# A minibinder on the helix and loop of a DUF6894 protein

The binder covered two adjoining features of a DUF6894 domain-containing protein from Methylobacterium. One was a helix that presented isoleucines and a tryptophan among charged side chains. The other was a long, acidic loop with a hydrophobic stretch, running out from a β-strand.

Target sequence: MPRFFFDIHDGQFLPDTDGTECADLDAARREAMISLPEIARWIIPRDGDNQAFTVLVRDEGGTVVYTATLTFAGLRLDGAAVAEPSPAG

Starting binder: SKLKREEIKKLIRKMVYLVREKPSEVANYLEEFFEKIKDDASEEDLAYLFEFMADQARRYLDKEEASELLAKVEKVLAQ

Predicted complex (target, then binder):
């Protein structure tokens, strides 16, 4: 089976040195689609409000053949900054 | 010290594949991973990883397979 490498970008480049055997590109694409939400689910509560998880799928030749990105952006709101516009102005 | 986020992300990606496609390889992979990081793993890290593995097993395996896998995972994490 062909081997594909699932590199992760999240502000840093995290190369996949092991790789994973997938039957073809469609199978590798599905692995990226399944795993990316799981990375987000388990990492966001630990690392906070501003996360982007990009996977780059490379074939054995080093060519990127698929990419996907999932983003999360949370914002803590100060009640004074958001809830109280003054009518006097 | 805590596990590096980078190692956790790589582990999650790999385990999402192995639990679904090659569950018999999960215990060996986890054992090798923990050999690399055992001095850095906290009790909180181990609980986090067990919760993750339990979730994956329940999601993708039948009840008997999940129970057998988690018994092996628990043994690896208790080292």
């Amino acid at each position: 089976m062909p081997r594909f490498f699932f590199d992760i970008h999240d502000g840093q480049f995290l190369p996949d040195t092991d790789g994973t055997e997938c039957a073809d590109l469609d199978a590798a694409r599905r692995e990226a689609m399944i795993s990316l939400p799981e990375i987000a689910r388990w990492i966001i509560p630990r690392d906070g409000d501003n996360q982007a998880f990009t996977v780059l799928v490379r074939d054995e030749g080093g060519t990127v053949v698929y990419t996907a990105t999932l983003t999360f952006a949370g914002l803590r709101l100060d009640g004074a900054a958001v809830a109280e516009p003054s009518p006097a102005g | 010290s805590k596990l590096k986020r980078e190692e956790i992300k790589k582990l999650i990606r790999k385990m999402v594949y192995l639990v679904r496609e090659k569950p018999s390889e999960v215990a060996n992979y986890l054992e090798e991973f923990f050999e690399k990081i055992k001095d850095d793993a906290s009790e909180e890290d181990l609980a986090y990883l067990f919760e993750f593995m339990a979730d994956q097993a329940r999601r993708y395996l039948d009840k008997e397979e999940a129970s057998e896998l988690l018994a092996k995972v628990e043994k690896v994490l208790a080292q």

Binder helix 1 lay against both features, with Ile12 and Val16 on the target helix and Glu6 and Lys14 on the loop. Binder helix 3 gathered around target Trp42. Structures and binding effects alike were computed by a model, not measured.

## Helix 1 and the adjoining loop

The first variant put methionine in place of Tyr17 on binder helix 1 and was expected to leave affinity about unchanged. Methionine kept the packing against target Thr20 and Glu31 and reached Phe6, but gave up a hydrogen bond to the backbone of target Glu21. New contacts may have offset that loss. The starting design remained the running best.

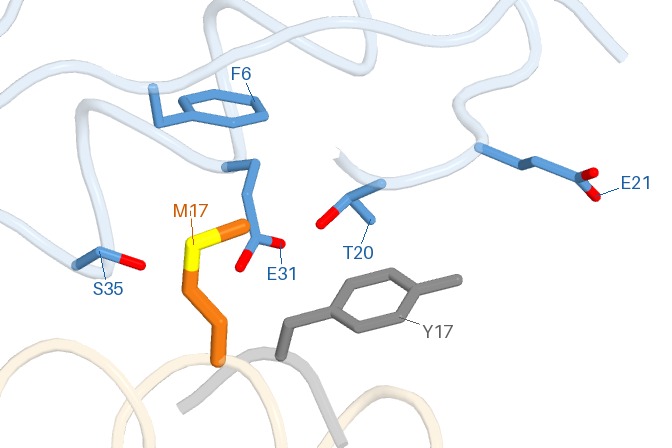
Methionine (orange) in place of binder Tyr17 (gray), with target Phe6, Thr20, Glu21 and Glu31 in blue. In every panel, a dashed line is a polar contact in that particular model; the discussion ignores those that don't recur across predictions.

With lysine in place of Arg20, a turn further along, the binder was about as likely to bind, by the model. The salt bridge to target Glu31 survived while the packing against Ile34 disappeared, suggesting that charge was the more important contribution.

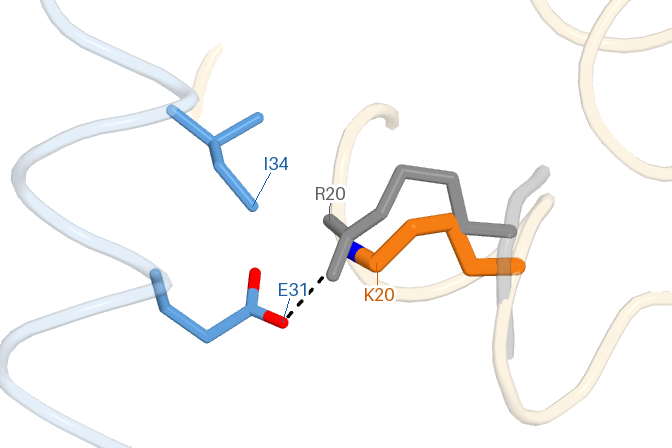
Lysine in place of binder Arg20, with target Glu31 and Ile34.

Histidine in place of Lys14 on helix 1 made little difference to predicted affinity. Lysine had donated a hydrogen bond to the backbone of target Gly19, whereas histidine only grazed that part of the loop. The bond appeared dispensable.

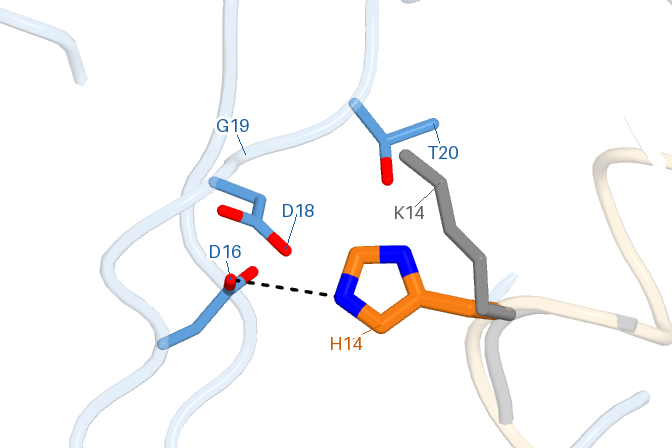
Histidine in place of binder Lys14, with target Asp18, Gly19 and Thr20.

Arginine in place of Ile8 on binder helix 1 was expected to reduce affinity. Isoleucine had only brushed target Ile43 and Arg46, while arginine rested against Ile43 and formed a salt bridge with Asp47. These added contacts did not explain the decline.

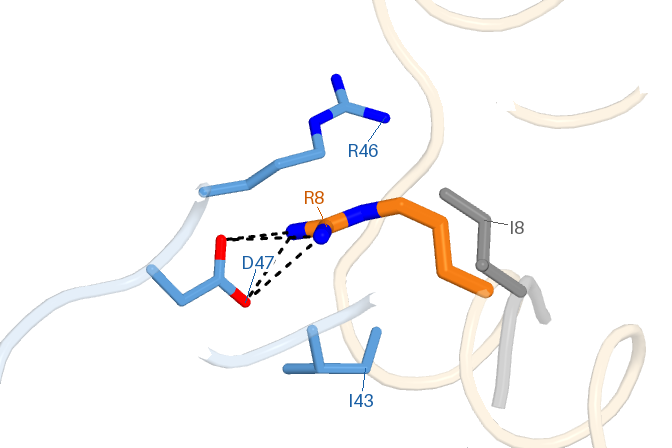
Arginine in place of binder Ile8, with target Ile43, Arg46 and Asp47.

Isoleucine in place of Tyr17 made the binder far less likely to bind, by the model. No reliable arrangement of the complex emerged to compare with tyrosine's contacts at target Thr20, Glu21 and Glu31. Since methionine had been tolerated, the shorter, β-branched isoleucine may have lacked the reach or shape for this site.

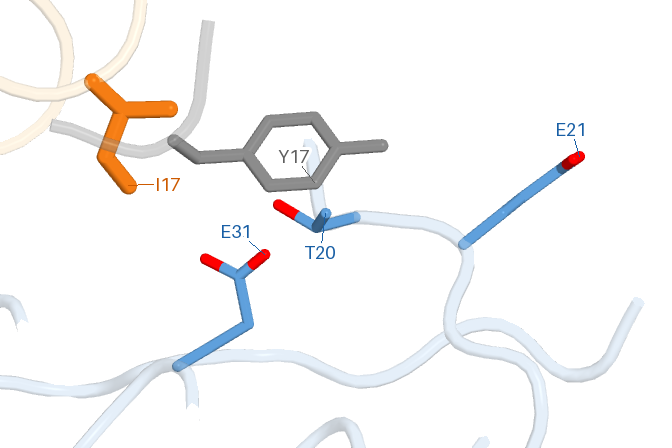
Isoleucine in place of binder Tyr17, with target Thr20, Glu21 and Glu31.

For tyrosine in place of binder Arg20, the prediction was a large reduction in affinity. The model could not settle on a placement for the binder. Arginine and lysine had both paired with target Glu31, so losing the positive charge was a plausible cause, although the bulky ring could also have contributed.

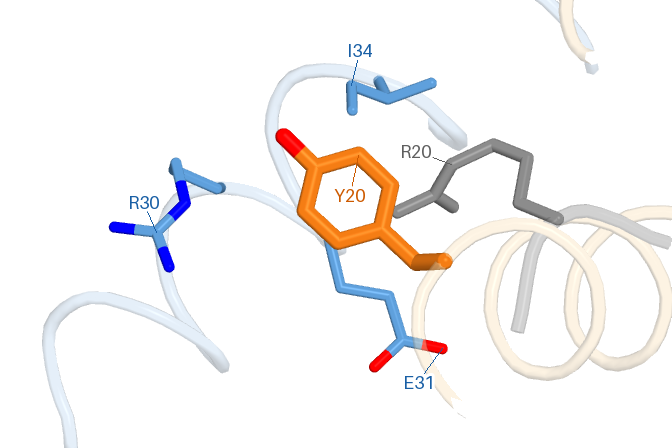
Tyrosine in place of binder Arg20, with target Arg30, Glu31 and Ile34.

Tyrosine in place of Lys22, in the binder loop after helix 1, was expected to reduce affinity sharply. Lysine had made only glancing contact with target Glu21, and the variant's position on the target was uncertain. A lost attraction to that acidic residue may have mattered, but so light a contact hardly explained the size of the effect.

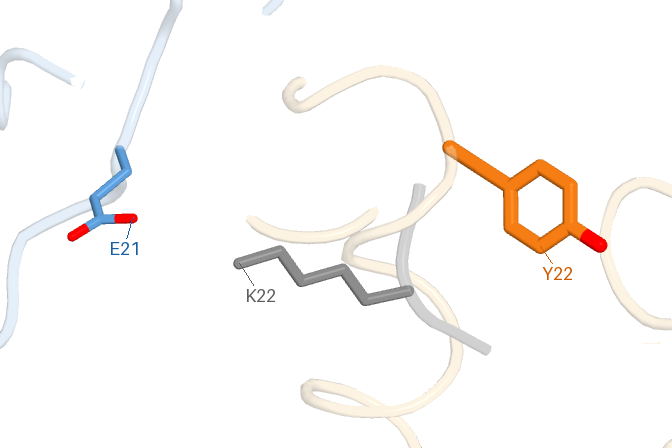
Tyrosine in place of binder Lys22, laid onto the earlier design's pose, with target Glu21.

A variant with leucine in place of binder Lys14 was less likely to bind, by the model. The hydrogen bond to target Gly19 vanished, and leucine found no lasting partner. Histidine had lost the same bond without penalty, so that loss alone did not account for the result.

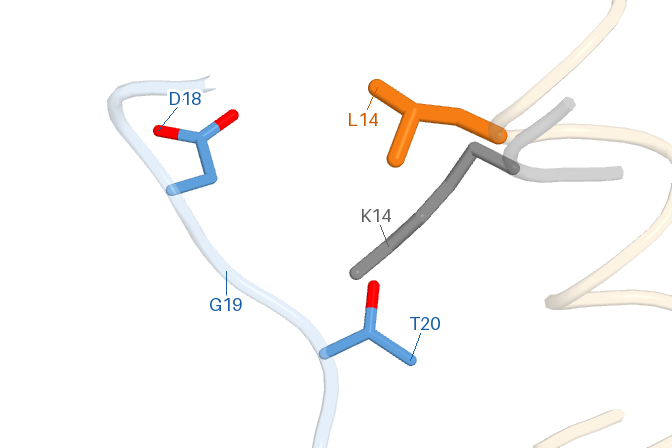
Leucine in place of binder Lys14, with target Asp18, Gly19 and Thr20.

Serine in place of Lys2, at the beginning of binder helix 1, left expected affinity much as it was. Neither side chain held a stable contact with the target, as suited a position on the fringe of the interface.

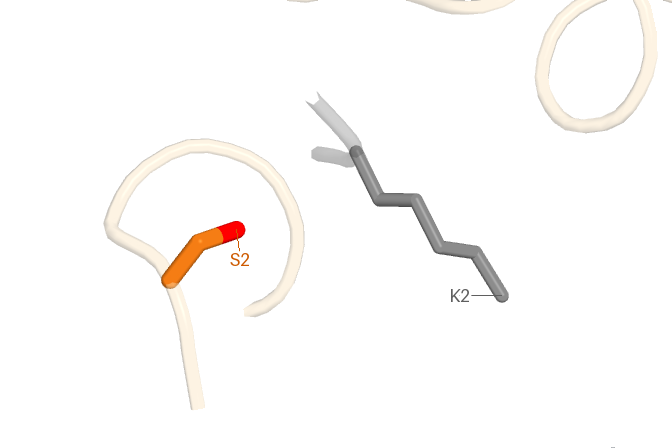
Serine in place of binder Lys2, with the old binder laid onto the new pose and no target residue close enough to draw.

## Around target Trp42 and Leu14

On binder helix 3, valine in place of Phe52 had no clear effect on predicted affinity. Both side chains lay against target Trp42, so a smaller hydrophobic group apparently sufficed. The starting design was still the running best.

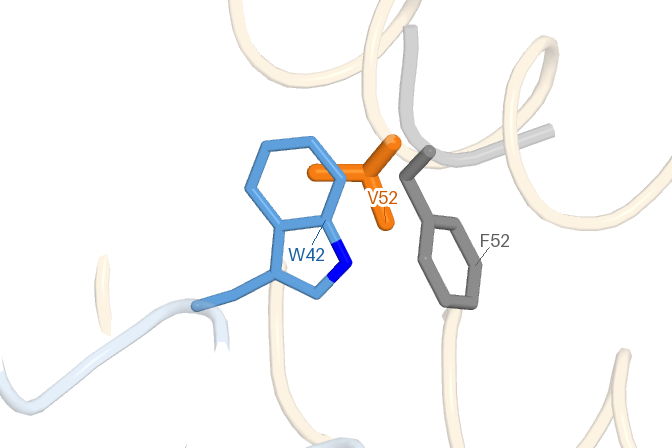
Valine in place of binder Phe52, with target Trp42.

Leucine in place of Glu6 on binder helix 1 was expected to enhance affinity. Glutamate had touched only target Leu14, whereas leucine nestled among target Ile8, Asp10, Gln12, Phe13 and Leu14. A nonpolar side chain probably suited this partly hydrophobic patch better than a carboxylate near Asp10. The mutation was carried forward in a new running best.

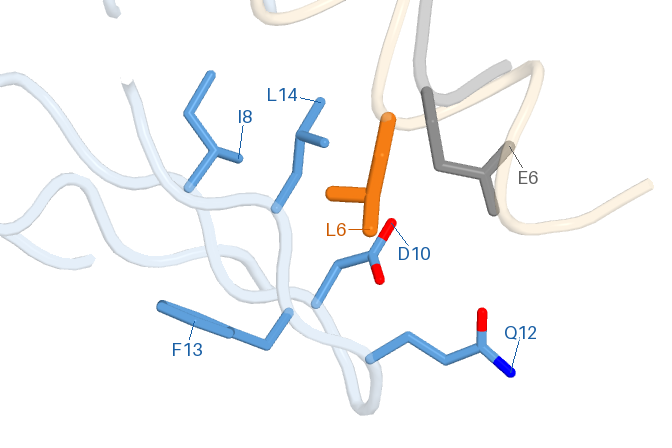
Leucine in place of binder Glu6, with target Ile8, Asp10, Gln12, Phe13 and Leu14.

On that background, lysine in place of binder Phe52 made binding far less likely, by the model. Phenylalanine had only skimmed target Glu38 in the running best, and lysine lay against Trp42, so lost contacts offered little explanation. Given the tolerance for valine, the cost may have come from placing a charge in a sheltered, nonpolar position.

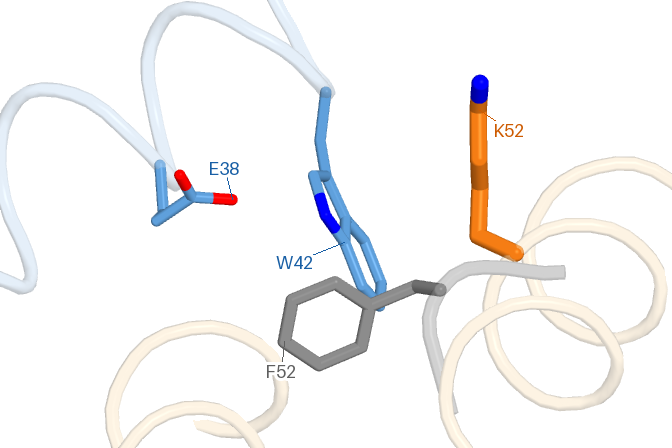
Lysine in place of binder Phe52, with target Glu38 and Trp42.

With leucine in place of Lys10 on binder helix 1, expected affinity fell. Lysine had leaned on target Leu14, and leucine added target Ile8 and Asp16 to that contact. Broader packing may not have repaid the removal of a positive charge beside the acidic loop.

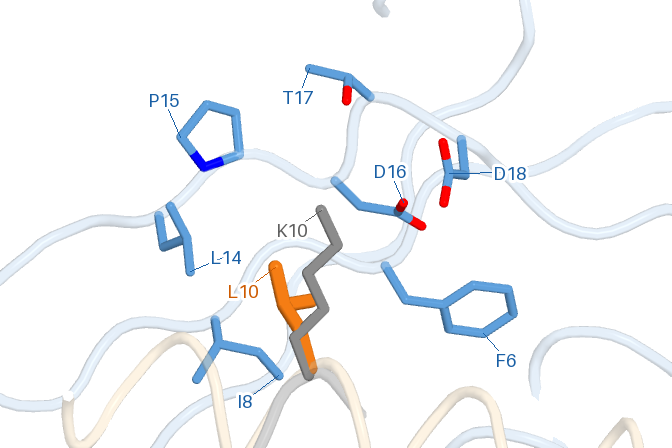
Leucine in place of binder Lys10, with target Ile8, Leu14, Pro15 and Asp16.

## Along the target helix

Leucine in place of Val16 on binder helix 1 was expected to reduce affinity greatly. Valine had fitted against target Ile34, Ser35 and Glu38, but leucine lost Ile34 despite being larger. The two helices probably approached too closely here to accommodate a longer side chain.

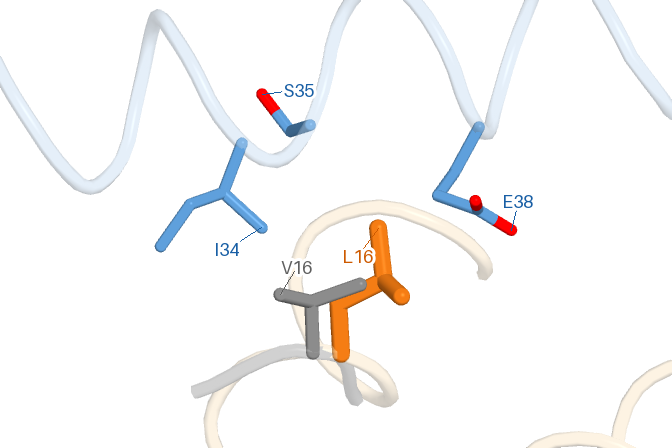
Leucine in place of binder Val16, with target Ile34, Ser35 and Glu38.

Phenylalanine in place of Tyr48 on helix 3 made the binder more likely to bind, by the model. In the running best, tyrosine had rested on target Trp42, while phenylalanine engaged both Trp42 and Arg46. Nearby, binder Ile12 traded target Trp42 for Ile43, and binder Glu51 gained contact with Trp42. Removing the hydroxyl may have let the ring settle more snugly. This mutation joined Leu6 in the running best.

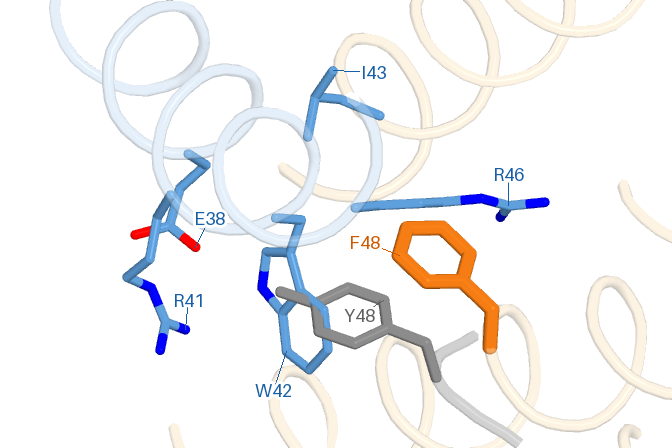
Phenylalanine in place of binder Tyr48, with target Trp42, Ile43 and Arg46.

## Along the target loop

Asparagine in place of binder Leu6 reduced predicted affinity. It kept contact with target Leu14 and hydrogen-bonded to Gln12, but lacked leucine's packing against Asp10 and Gln12. Together with the original glutamate, this suggested that the patch preferred hydrophobic surface to a polar group.

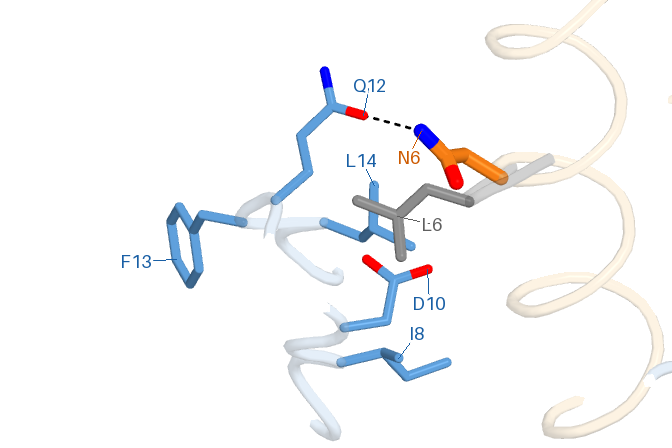
Asparagine in place of binder Leu6, with target Asp10, Gln12 and Leu14.

Leucine in place of binder Lys14, now alongside Leu6 and Phe48, left the design about as likely to bind, by the model. Lysine's hydrogen bonds to target Thr20 and the Gly19 backbone gave way to a faint contact with Thr20. The contacts did not reveal why the same mutation had been costly earlier. The running best kept lysine.

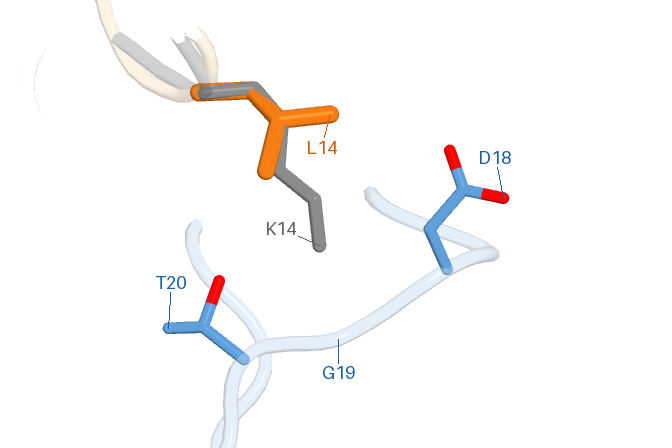
Leucine in place of binder Lys14, with target Asp18, Gly19 and Thr20.

Lysine in place of binder Tyr17 was expected to reduce affinity by a wide margin. It formed a salt bridge with target Asp16, hydrogen-bonded to Thr20 and still touched Glu31. However, the bond to the target Glu21 backbone was gone, and binder Leu6 lost contact with target Asp10 and Gln12. Because methionine had managed without that bond, the charge may have been responsible, perhaps by drawing helix 1 into a poorer position.

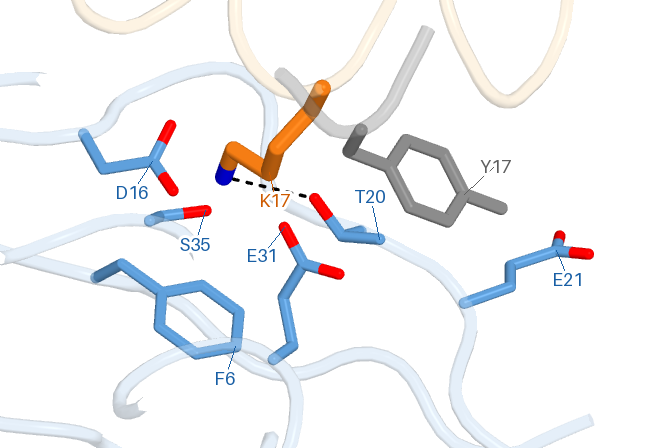
Lysine in place of binder Tyr17, with target Asp16, Thr20, Glu21 and Glu31.

## The whole interface

The best design overall carried leucine in place of Glu6 and phenylalanine in place of Tyr48. By the model, it was far more likely to bind than the starting design, and its interface was predicted with confidence.

Final binder: SKLKRLEIKKLIRKMVYLVREKPSEVANYLEEFFEKIKDDASEEDLAFLFEFMADQARRYLDKEEASELLAKVEKVLAQ

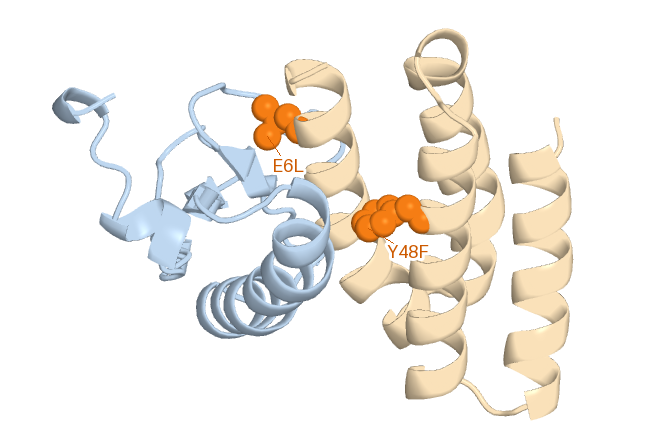
The final complex, with the target in pale blue, the binder in pale orange, and binder Leu6 and Phe48 as orange spheres.

The predictions favored hydrophobic side chains at two binder sites: leucine at position 6, against the target loop around Leu14, and phenylalanine at 48, against target Trp42 and Arg46. They also favored compact valine at binder position 16, a long uncharged residue such as tyrosine or methionine at 17, and a nonpolar one at 52. Positive charges suited binder positions 20 and 22, which paired with target Glu31 and Glu21 in the final complex, and lysine was preferred to leucine at 10. Binder Lys9, Ile12 and Arg13 made broad contacts but were never varied.

The changes to avoid, by the model, were glutamate or asparagine at binder position 6, arginine at 8, leucine at 16, isoleucine or lysine at 17, tyrosine at 20 or 22, and lysine at 52. New salt bridges did not by themselves raise predicted affinity, and both gains came from making an existing contact more hydrophobic.